Client: A glycine lies exposed on a helix of my target, a DUF3658 domain-containing protein from Nitrobacter, with hydrophobic and charged side chains nearby. What would suit a nanobody covering that spot?

The target is: MITEANLQLEPHDDLNRIILSFVRSDWRKVAFVVGSVLHWYEDRQIKMDDQEIMKKILALIDTKKIESQGDILDWKRSEVRVVQSDS

The starting nanobody is: QVQLQESGGGLVQTGGSLRLSCKASGRDFEDYSMAWSRQAPGKQREFVASIQAFLGFKYYSGSVKGRFTVSRDNAKETVYLQMNDLKPEDSAVYYCAAKEGFGGMRDLEKFTYWGRGTQVTVSS

A model of the two together, with the target as the first chain:
């Protein structure tokens, strides 16, 4: 089976997309999102810093791609979800 | 401050099994990612296995995958390393380590708390 030479995704260039793949319409703990993203990179043996992930989550919140509740710096007691986009 | 104390090391025959324990004392054990490393005489410290805080994802070096299993019991504040099918090259001092957070699970330089180690010797 021959696949995949056609699309070369750089892991750090795709961080927003990978974060968003773990955020859904239901509220999810920030710890779940951060831990799942870190696992995605660790499983591929690519270094990733949880602070880099958190910077991107904060930027996604600031640009209203996702929304949060709770103290965002307390990852076990804060949550994120996709912004509800009904217009 | 986290303090770590390993136990369960000893002498075992090739093909045998051992279970290492690492008792943590401190606060909020469940928030720590835990790792096992080992160091044989004259060699650099080597990553063996780790278990992520909170979600519990497990990671292994290639040399132990399929033979060793890392686990944790948050109620007992203890991490374990089950070592099966032991080989002479597994002989080393095994160290338990801890860090806050979820990343760098194979990067021992990210682990800030270390135990004093337990000797494992595998005879031919």
């Amino acid at each position: 089976m021959i696949t995949e030479a056609n699309l070369q995704l750089e892991p750090h260039d795709d961080l927003n997309r990978i974060i968003l793949s773990f955020v859904r319409s239901d509220w999810r703990k920030v710890a779940f999102v951060v831990g799942s993203v870190l696992h995605w990179y660790e499983d591929r043996q690519i270094k990733m810093d949880d602070q880099e992930i958190m910077k991107k989550i904060l930027a996604l919140i600031d640009t209203k791609k996702i929304e949060s509740q709770g103290d965002i710096l307390d990852w076990k007691r804060s949550e994120v979800r996709v912004v509800q986009s009904d217009s | 401050q986290v303090q770590l104390q390993e136990s369960g090391g000893g002498l075992v025959q090739t093909g045998g099994s051992l279970r290492l324990s690492c008792k943590a004392s401190g606060r909020d054990f469940e928030d720590y990612s835990m790792a096992w490393s080992r160091q044989a005489p004259g060699k650099q410290r080597e990553f063996v296995a780790s278990i992520q805080a909170f979600l519990g994802f497990k990671y292994y070096s290639g040399s132990v995958k399929g033979r060793f299993t890392v686990s944790r019991d948050n109620a007992k504040e203890t991490v374990y390393l089950q070592m099966n099918d032991l080989k002479p090259e597994d002989s080393a001092v095994y160290y338990c380590a801890a860090k806050e957070g979820f990343g760098g699970m194979r990067d021992l330089e990210k682990f800030t708390y270390w135990g004093r180690g337990t000797q494992v010797t595998v005879s031919s």

Consultant: The glycine is target G35, with each chain numbered sequentially rather than by an antibody scheme. All structures and shifts in binding here are computed, not measured. Each variant is made from, and compared with, the best design so far, called the template.

Client: Binder F54, in CDR2, rests against target A31 and K76. Might the F54->W variant be expected to bind more poorly?

Consultant: No; binding should be similar, so the template stays. W54 keeps the contact with K76 but not A31, and binder E30 loses its salt bridge to K76. The larger ring seems to bring no net benefit by itself.

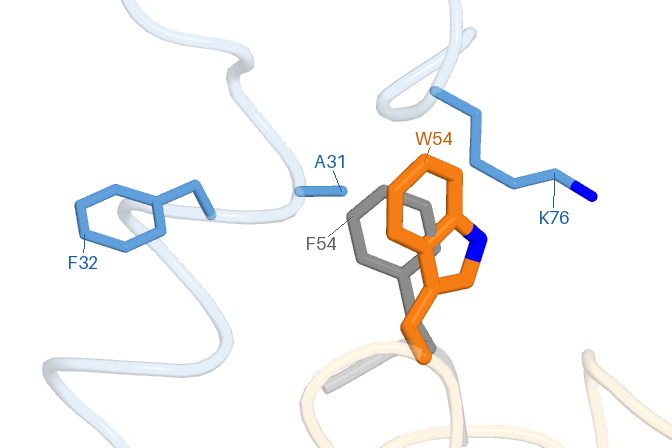
F54->W, with the old side chain gray, the new one orange, and target A31, F32 and K76 blue. Throughout, dashed lines are the polar contacts of just the one model drawn; the text goes by what most predictions agree on, which may be fewer bonds.

Client: Binder G104, in CDR3, only grazes target E42. After G104->S, does predicted binding go down?

Consultant: No, it stays about level, and the change is not kept. The serine finds no lasting partner on the target, and the bridge from binder E30 to target K76 is lost. The added hydroxyl apparently has little to do there.

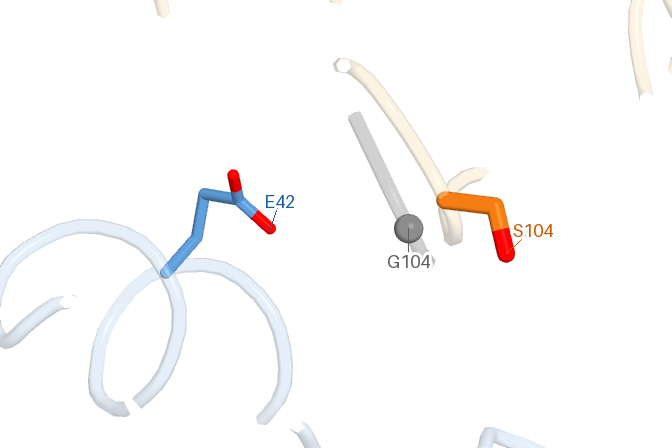
G104->S beside target E42.

Client: In CDR2, binder Q52 hydrogen-bonds to the backbone of target G35, while F54 lies against target A31 and K76. Can you tell me whether Q52->M/F54->W damages the interface?

Consultant: No, it is predicted to benefit binding, and this variant becomes the template. M52 lightly touches target G35 and L38, and W54 contacts both A31 and K76. Since F54->W alone made little difference, the gain probably comes from the methionine, by itself or together with the tryptophan. A glycine leaves room on a helix surface, and a flexible nonpolar chain may suit that space better than an amide that must shed water.

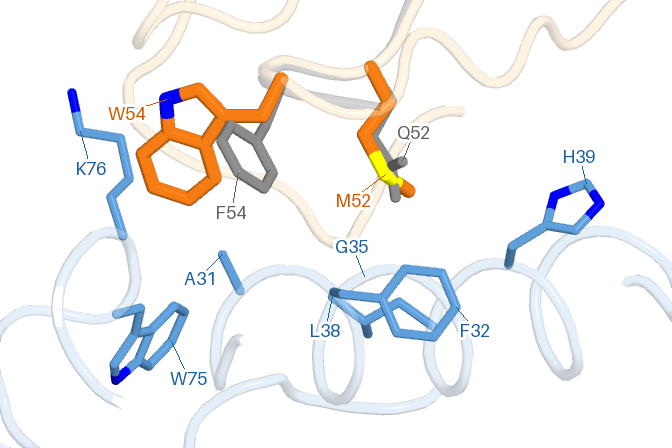
Q52->M/F54->W among target A31, F32, G35, L38, H39, W75 and K76.

Client: Binder F102, in CDR3, sits against target A31, V34, G35, L38 and W75. Is the F102->M variant worse at binding than the template?

Consultant: No, it is predicted to be better, and M102 is carried forward. It keeps those contacts except the one with L38, so the contacts alone don't explain the gain. Perhaps a flexible side chain settles into this hydrophobic patch more easily than a rigid ring.

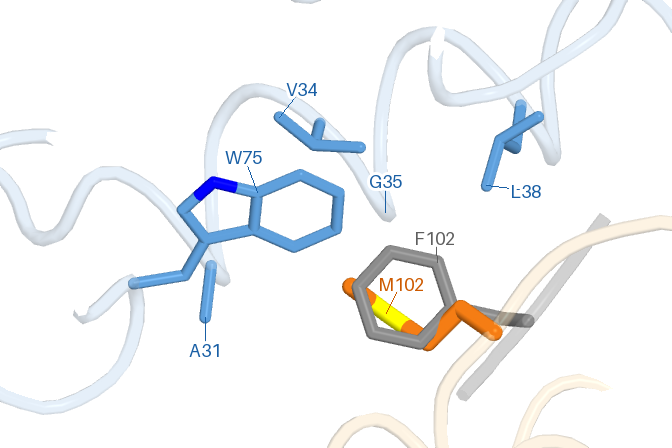
F102->M with target A31, V34, G35, L38 and W75.

Client: Also in CDR3, binder K99 has no stable target contact, and G103 just brushes target L38. Is the K99->R/G103->P variant a stronger binder than the template?

Consultant: Yes, it is modelled as far stronger, and it becomes the template. R99 forms a salt bridge with target D50, and P103 skims target L38, E42, M48, D49 and D50. Binder M102 leaves target A31 but gains a backbone-to-backbone hydrogen bond with D50. Binder M52 now packs against target L38, and binder W54 against target W75.

Arginine may reach the aspartate more readily than lysine does, and proline may hold the loop in a shape suited to backbone pairing. The changes come together, so neither can take the credit alone.

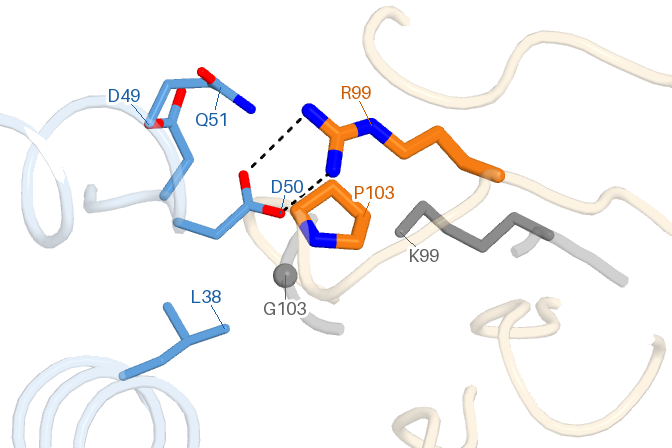
K99->R/G103->P near target L38, D49, D50 and Q51.

Client: Binder M105, in CDR3, lies against target E42 and makes a backbone hydrogen bond to it. What is your verdict on M105->Y: a help, a hindrance, or neither?

Consultant: A large hindrance to predicted binding, so M105 stays. Tyrosine preserves the E42 contacts, but binder M52 loses its packing against target G35 and L38, and binder M102 against target W75. The bulky ring may unsettle the neighbouring hydrophobic contacts even while keeping its own.

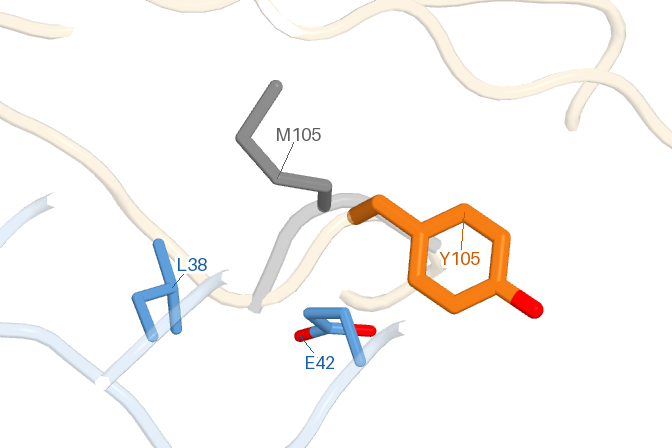
M105->Y next to target L38 and E42.

Client: Binder L55, in CDR2, covers target F32 and G35. Might the L55->P variant be expected to bind more poorly?

Consultant: Yes, much poorer binding is expected, and the template is unchanged. P55 still meets G35 but not F32. Binder W54 loses target W75, and binder M102 trades target G35 for L38. Proline has less reach than leucine and restricts the backbone, which may distort this loop.

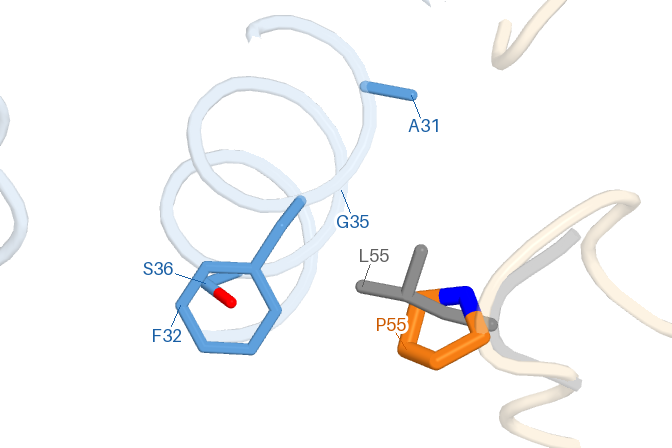
L55->P with target A31, F32, G35 and S36.

Client: Binder Y59, in CDR2, hydrogen-bonds to target H39 and leans on H39 and E42. Binder G101, in CDR3, scarcely meets target D50. After Y59->F/G101->S, does binding go down?

Consultant: Yes, predicted binding drops steeply, and neither change is kept. F59 retains the packing but lacks the hydroxyl that bonds to H39, while S101 gains a hydrogen bond to D50. The missing hydroxyl is a plausible cause, but the loop may also need glycine's flexibility, and this variant cannot separate the two.

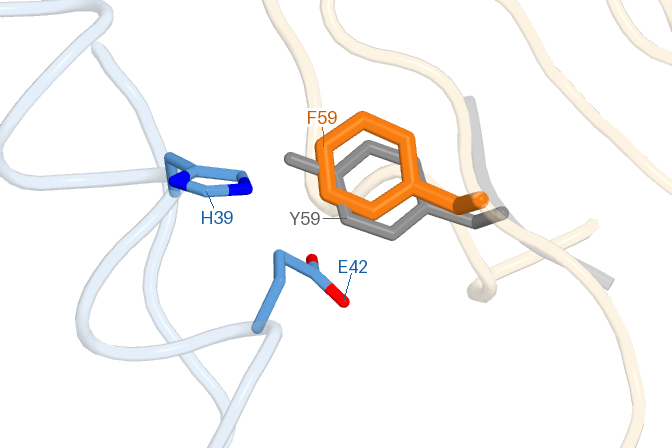
The Y59->F change beside target H39 and E42.

Client: Suppose only Y59 changes, with its ring on target H39 and E42 and its hydrogen bond to H39. Can you tell me whether Y59->Q damages the interface?

Consultant: Yes, binding is predicted to suffer badly, so the tyrosine stays. Q59 touches E42 and hydrogen-bonds to target D43, but lets go of H39, and binder R106 loses its salt bridge with E42. New packing of binder F57 on target G35 and binder M102 on target A31 does not compensate. A polar group without the ring seems a poor substitute beside this histidine.

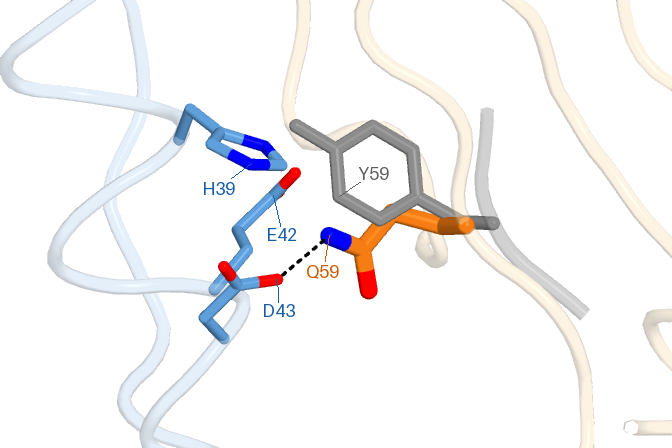
Y59->Q with target H39, E42 and D43.

Client: Binder M52 nestles against target G35 and L38, and binder M105 has its packing and backbone bond with target E42. Is the M52->E/M105->N variant worse at binding than the template?

Consultant: Yes, it is predicted to be far worse, and it is set aside. The variant cannot be placed reliably on the target, so its contacts are unknown. Burying a charge beside L38 would probably be costly, though the shorter, polar asparagine could also be responsible.

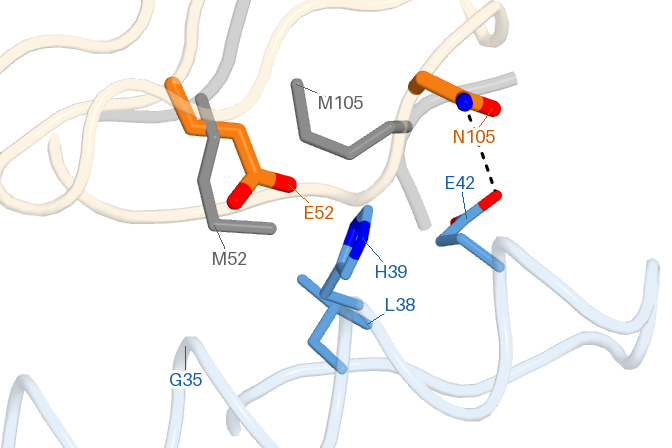
M52->E/M105->N with target G35, L38, H39 and E42.

Client: Binder P103 lightly touches target L38, E42 and M48 through D50. Binder R106, also in CDR3, forms a salt bridge with E42 and hydrogen-bonds to its backbone. Is the P103->K/R106->Y variant a stronger binder than the template?

Consultant: No, it is modelled as much weaker, and the template stands. K103 forms salt bridges with target D49 and D50, but binder R99 loses its own with D50, and Y106 merely rests on E42. Binder M52 and W54 lose target L38 and W75 respectively, although binder M102 regains target A31. The new charge pairs seem to come at the expense of established contacts, and either change could be at fault.

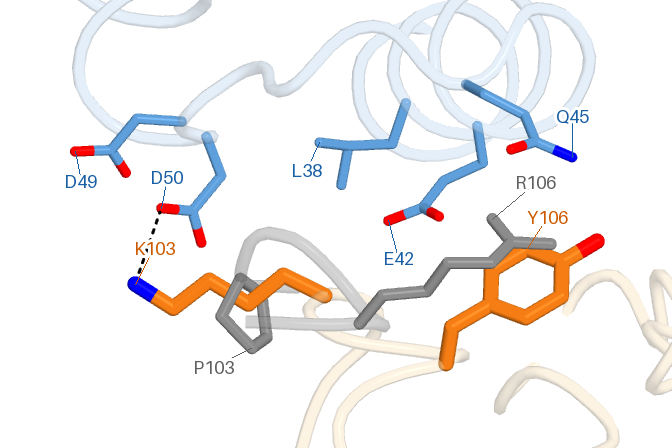
P103->K/R106->Y among target L38, E42, Q45, D49 and D50.

Client: Return to binder Y59, on target H39 and E42, and binder G101, just within reach of target D50. Is Y59->F/G101->L a help, a hindrance, or neither?

Consultant: A severe hindrance in the predictions, so it is not adopted. No trustworthy bound arrangement emerges. The hydroxyl that bonds to H39 is gone, and leucine may crowd a place where glycine fits, but there are no contacts to confirm either explanation.

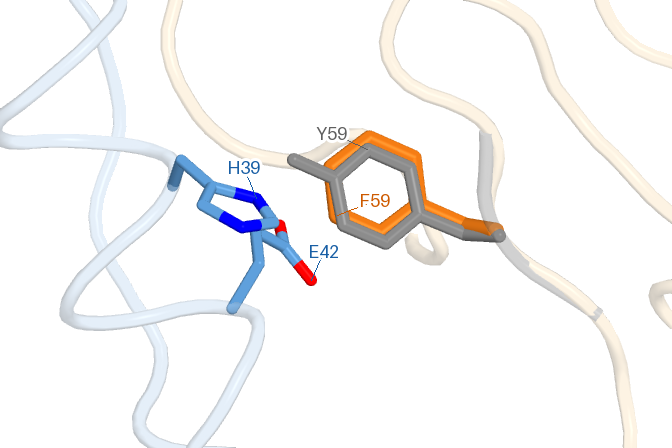
The Y59->F change near target H39 and E42, with the variant laid onto the template's pose.

Client: Binder F57, in CDR2, presses on target H39, and binder D107, in CDR3, makes a salt bridge with target K47. Might the F57->G/D107->W variant be expected to bind more poorly?

Consultant: Yes, far poorer binding is expected, and both old residues remain. The variant's position on the target is uncertain. It removes an aromatic contact and a charge pair at once, and either loss could matter.

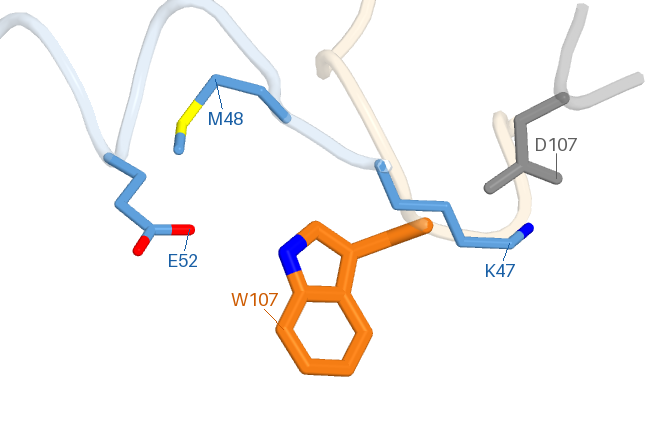
The D107->W change near target K47, M48 and E52, with the variant superimposed on the template's pose.

Client: Binder Y59 bonds to target H39 and lies against E42, while binder R106 holds E42 by both side chain and backbone. After Y59->F/R106->L, does binding go down?

Consultant: Yes, computed binding falls sharply, leaving the template as it is. F59 still packs against H39 and E42, and L106 against E42, but their polar bonds are gone. Binder M102 loses its backbone bonding to target D50, and binder W54 loses target W75, while F57 picks up target G35 and M102 target A31. Nonpolar contact appears unable to replace the polar network, though each change's share is unclear.

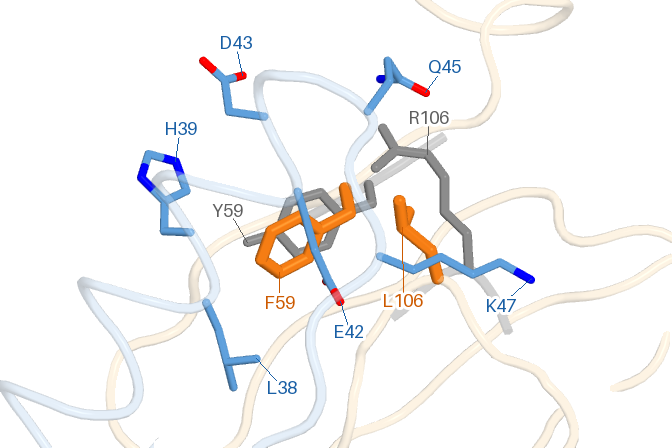
Y59->F/R106->L with target L38, H39, E42, D43, Q45 and K47.

Client: Binder D31, in CDR1, forms a salt bridge with target K76, and binder W54 lies against target A31, W75 and K76. Can you tell me whether D31->W/W54->D damages the interface?

Consultant: No, binding is predicted to hold, though without a gain the template stays. W31 takes over the packing against A31, W75 and K76, while D54 only grazes A31. Binder M52 also gains target H39, and binder M105 gains target L38. This suggests the patch accepts a tryptophan from either loop.

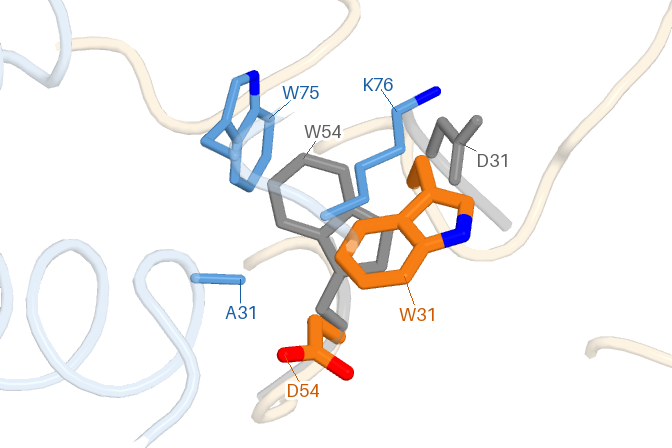
D31->W/W54->D beside target A31, W75 and K76.

Client: What about an acid in place of binder Y59, which bonds to target H39 and rests on H39 and E42? Is the Y59->D variant worse at binding than the template?

Consultant: Yes, it is predicted to be far worse, and it is dropped. D59 loses H39 and puts a negative charge close to E42. Binder R106 loses its salt bridge and hydrogen bond with E42, although binder M102 regains target A31. Repulsion probably adds to the cost of removing the tyrosine.

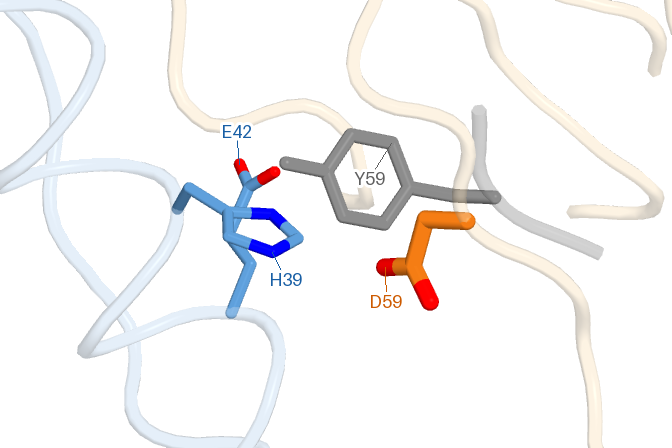
Y59->D next to target H39 and E42.

Client: Which design comes out best overall?

Consultant: The one carrying Q52->M/F54->W/K99->R/F102->M/G103->P. It is predicted to bind far better than the starting nanobody, and its interface is modelled with confidence.

Its sequence is: QVQLQESGGGLVQTGGSLRLSCKASGRDFEDYSMAWSRQAPGKQREFVASIMAWLGFKYYSGSVKGRFTVSRDNAKETVYLQMNDLKPEDSAVYYCAAREGMPGMRDLEKFTYWGRGTQVTVSS

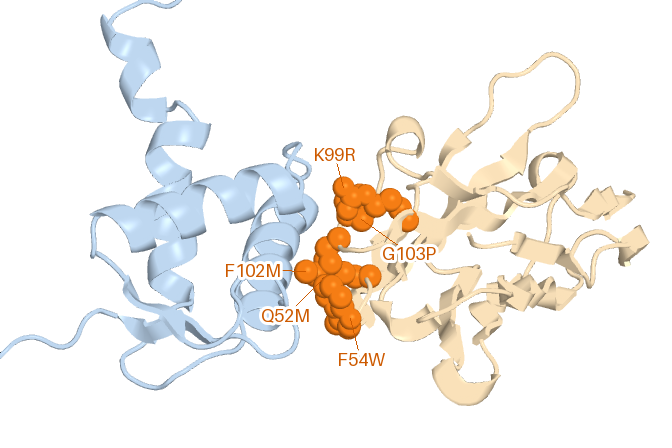
The final complex, with the target pale blue, the binder pale orange, and side chains that differ from the start as orange spheres.

Client: So what does this target want from a binder?

Consultant: Over target F32, V34, G35, L38 and W75, the predictions favor adaptable nonpolar side chains: methionine at binder positions 52 and 102, and leucine at 55. Target A31, W75 and K76 accommodate a tryptophan from binder position 54 or 31, and in the best design binder E30 and D31 pair with K76.

Around target H39 and E42, they favor binder F57, Y59, M105 and R106, with the tyrosine supplying both a ring and a hydrogen bond. Along the target loop from K47 to D50, they favor binder R99 together with P103, backbone bonds from binder M102 to D50 and binder G104 to M48, and complementary charges: R99 to D50, binder K110 to D49, and binder D107 to K47.

The predictions argue against glutamine or aspartate at binder position 59, proline at 55 and tyrosine at 105. Phenylalanine at 59, an acid at 52, and replacing F57, G101, P103, R106 or D107 also look risky, though that evidence comes only from paired changes. Above all, they disfavor a new contact that displaces the packing and polar bonds around it.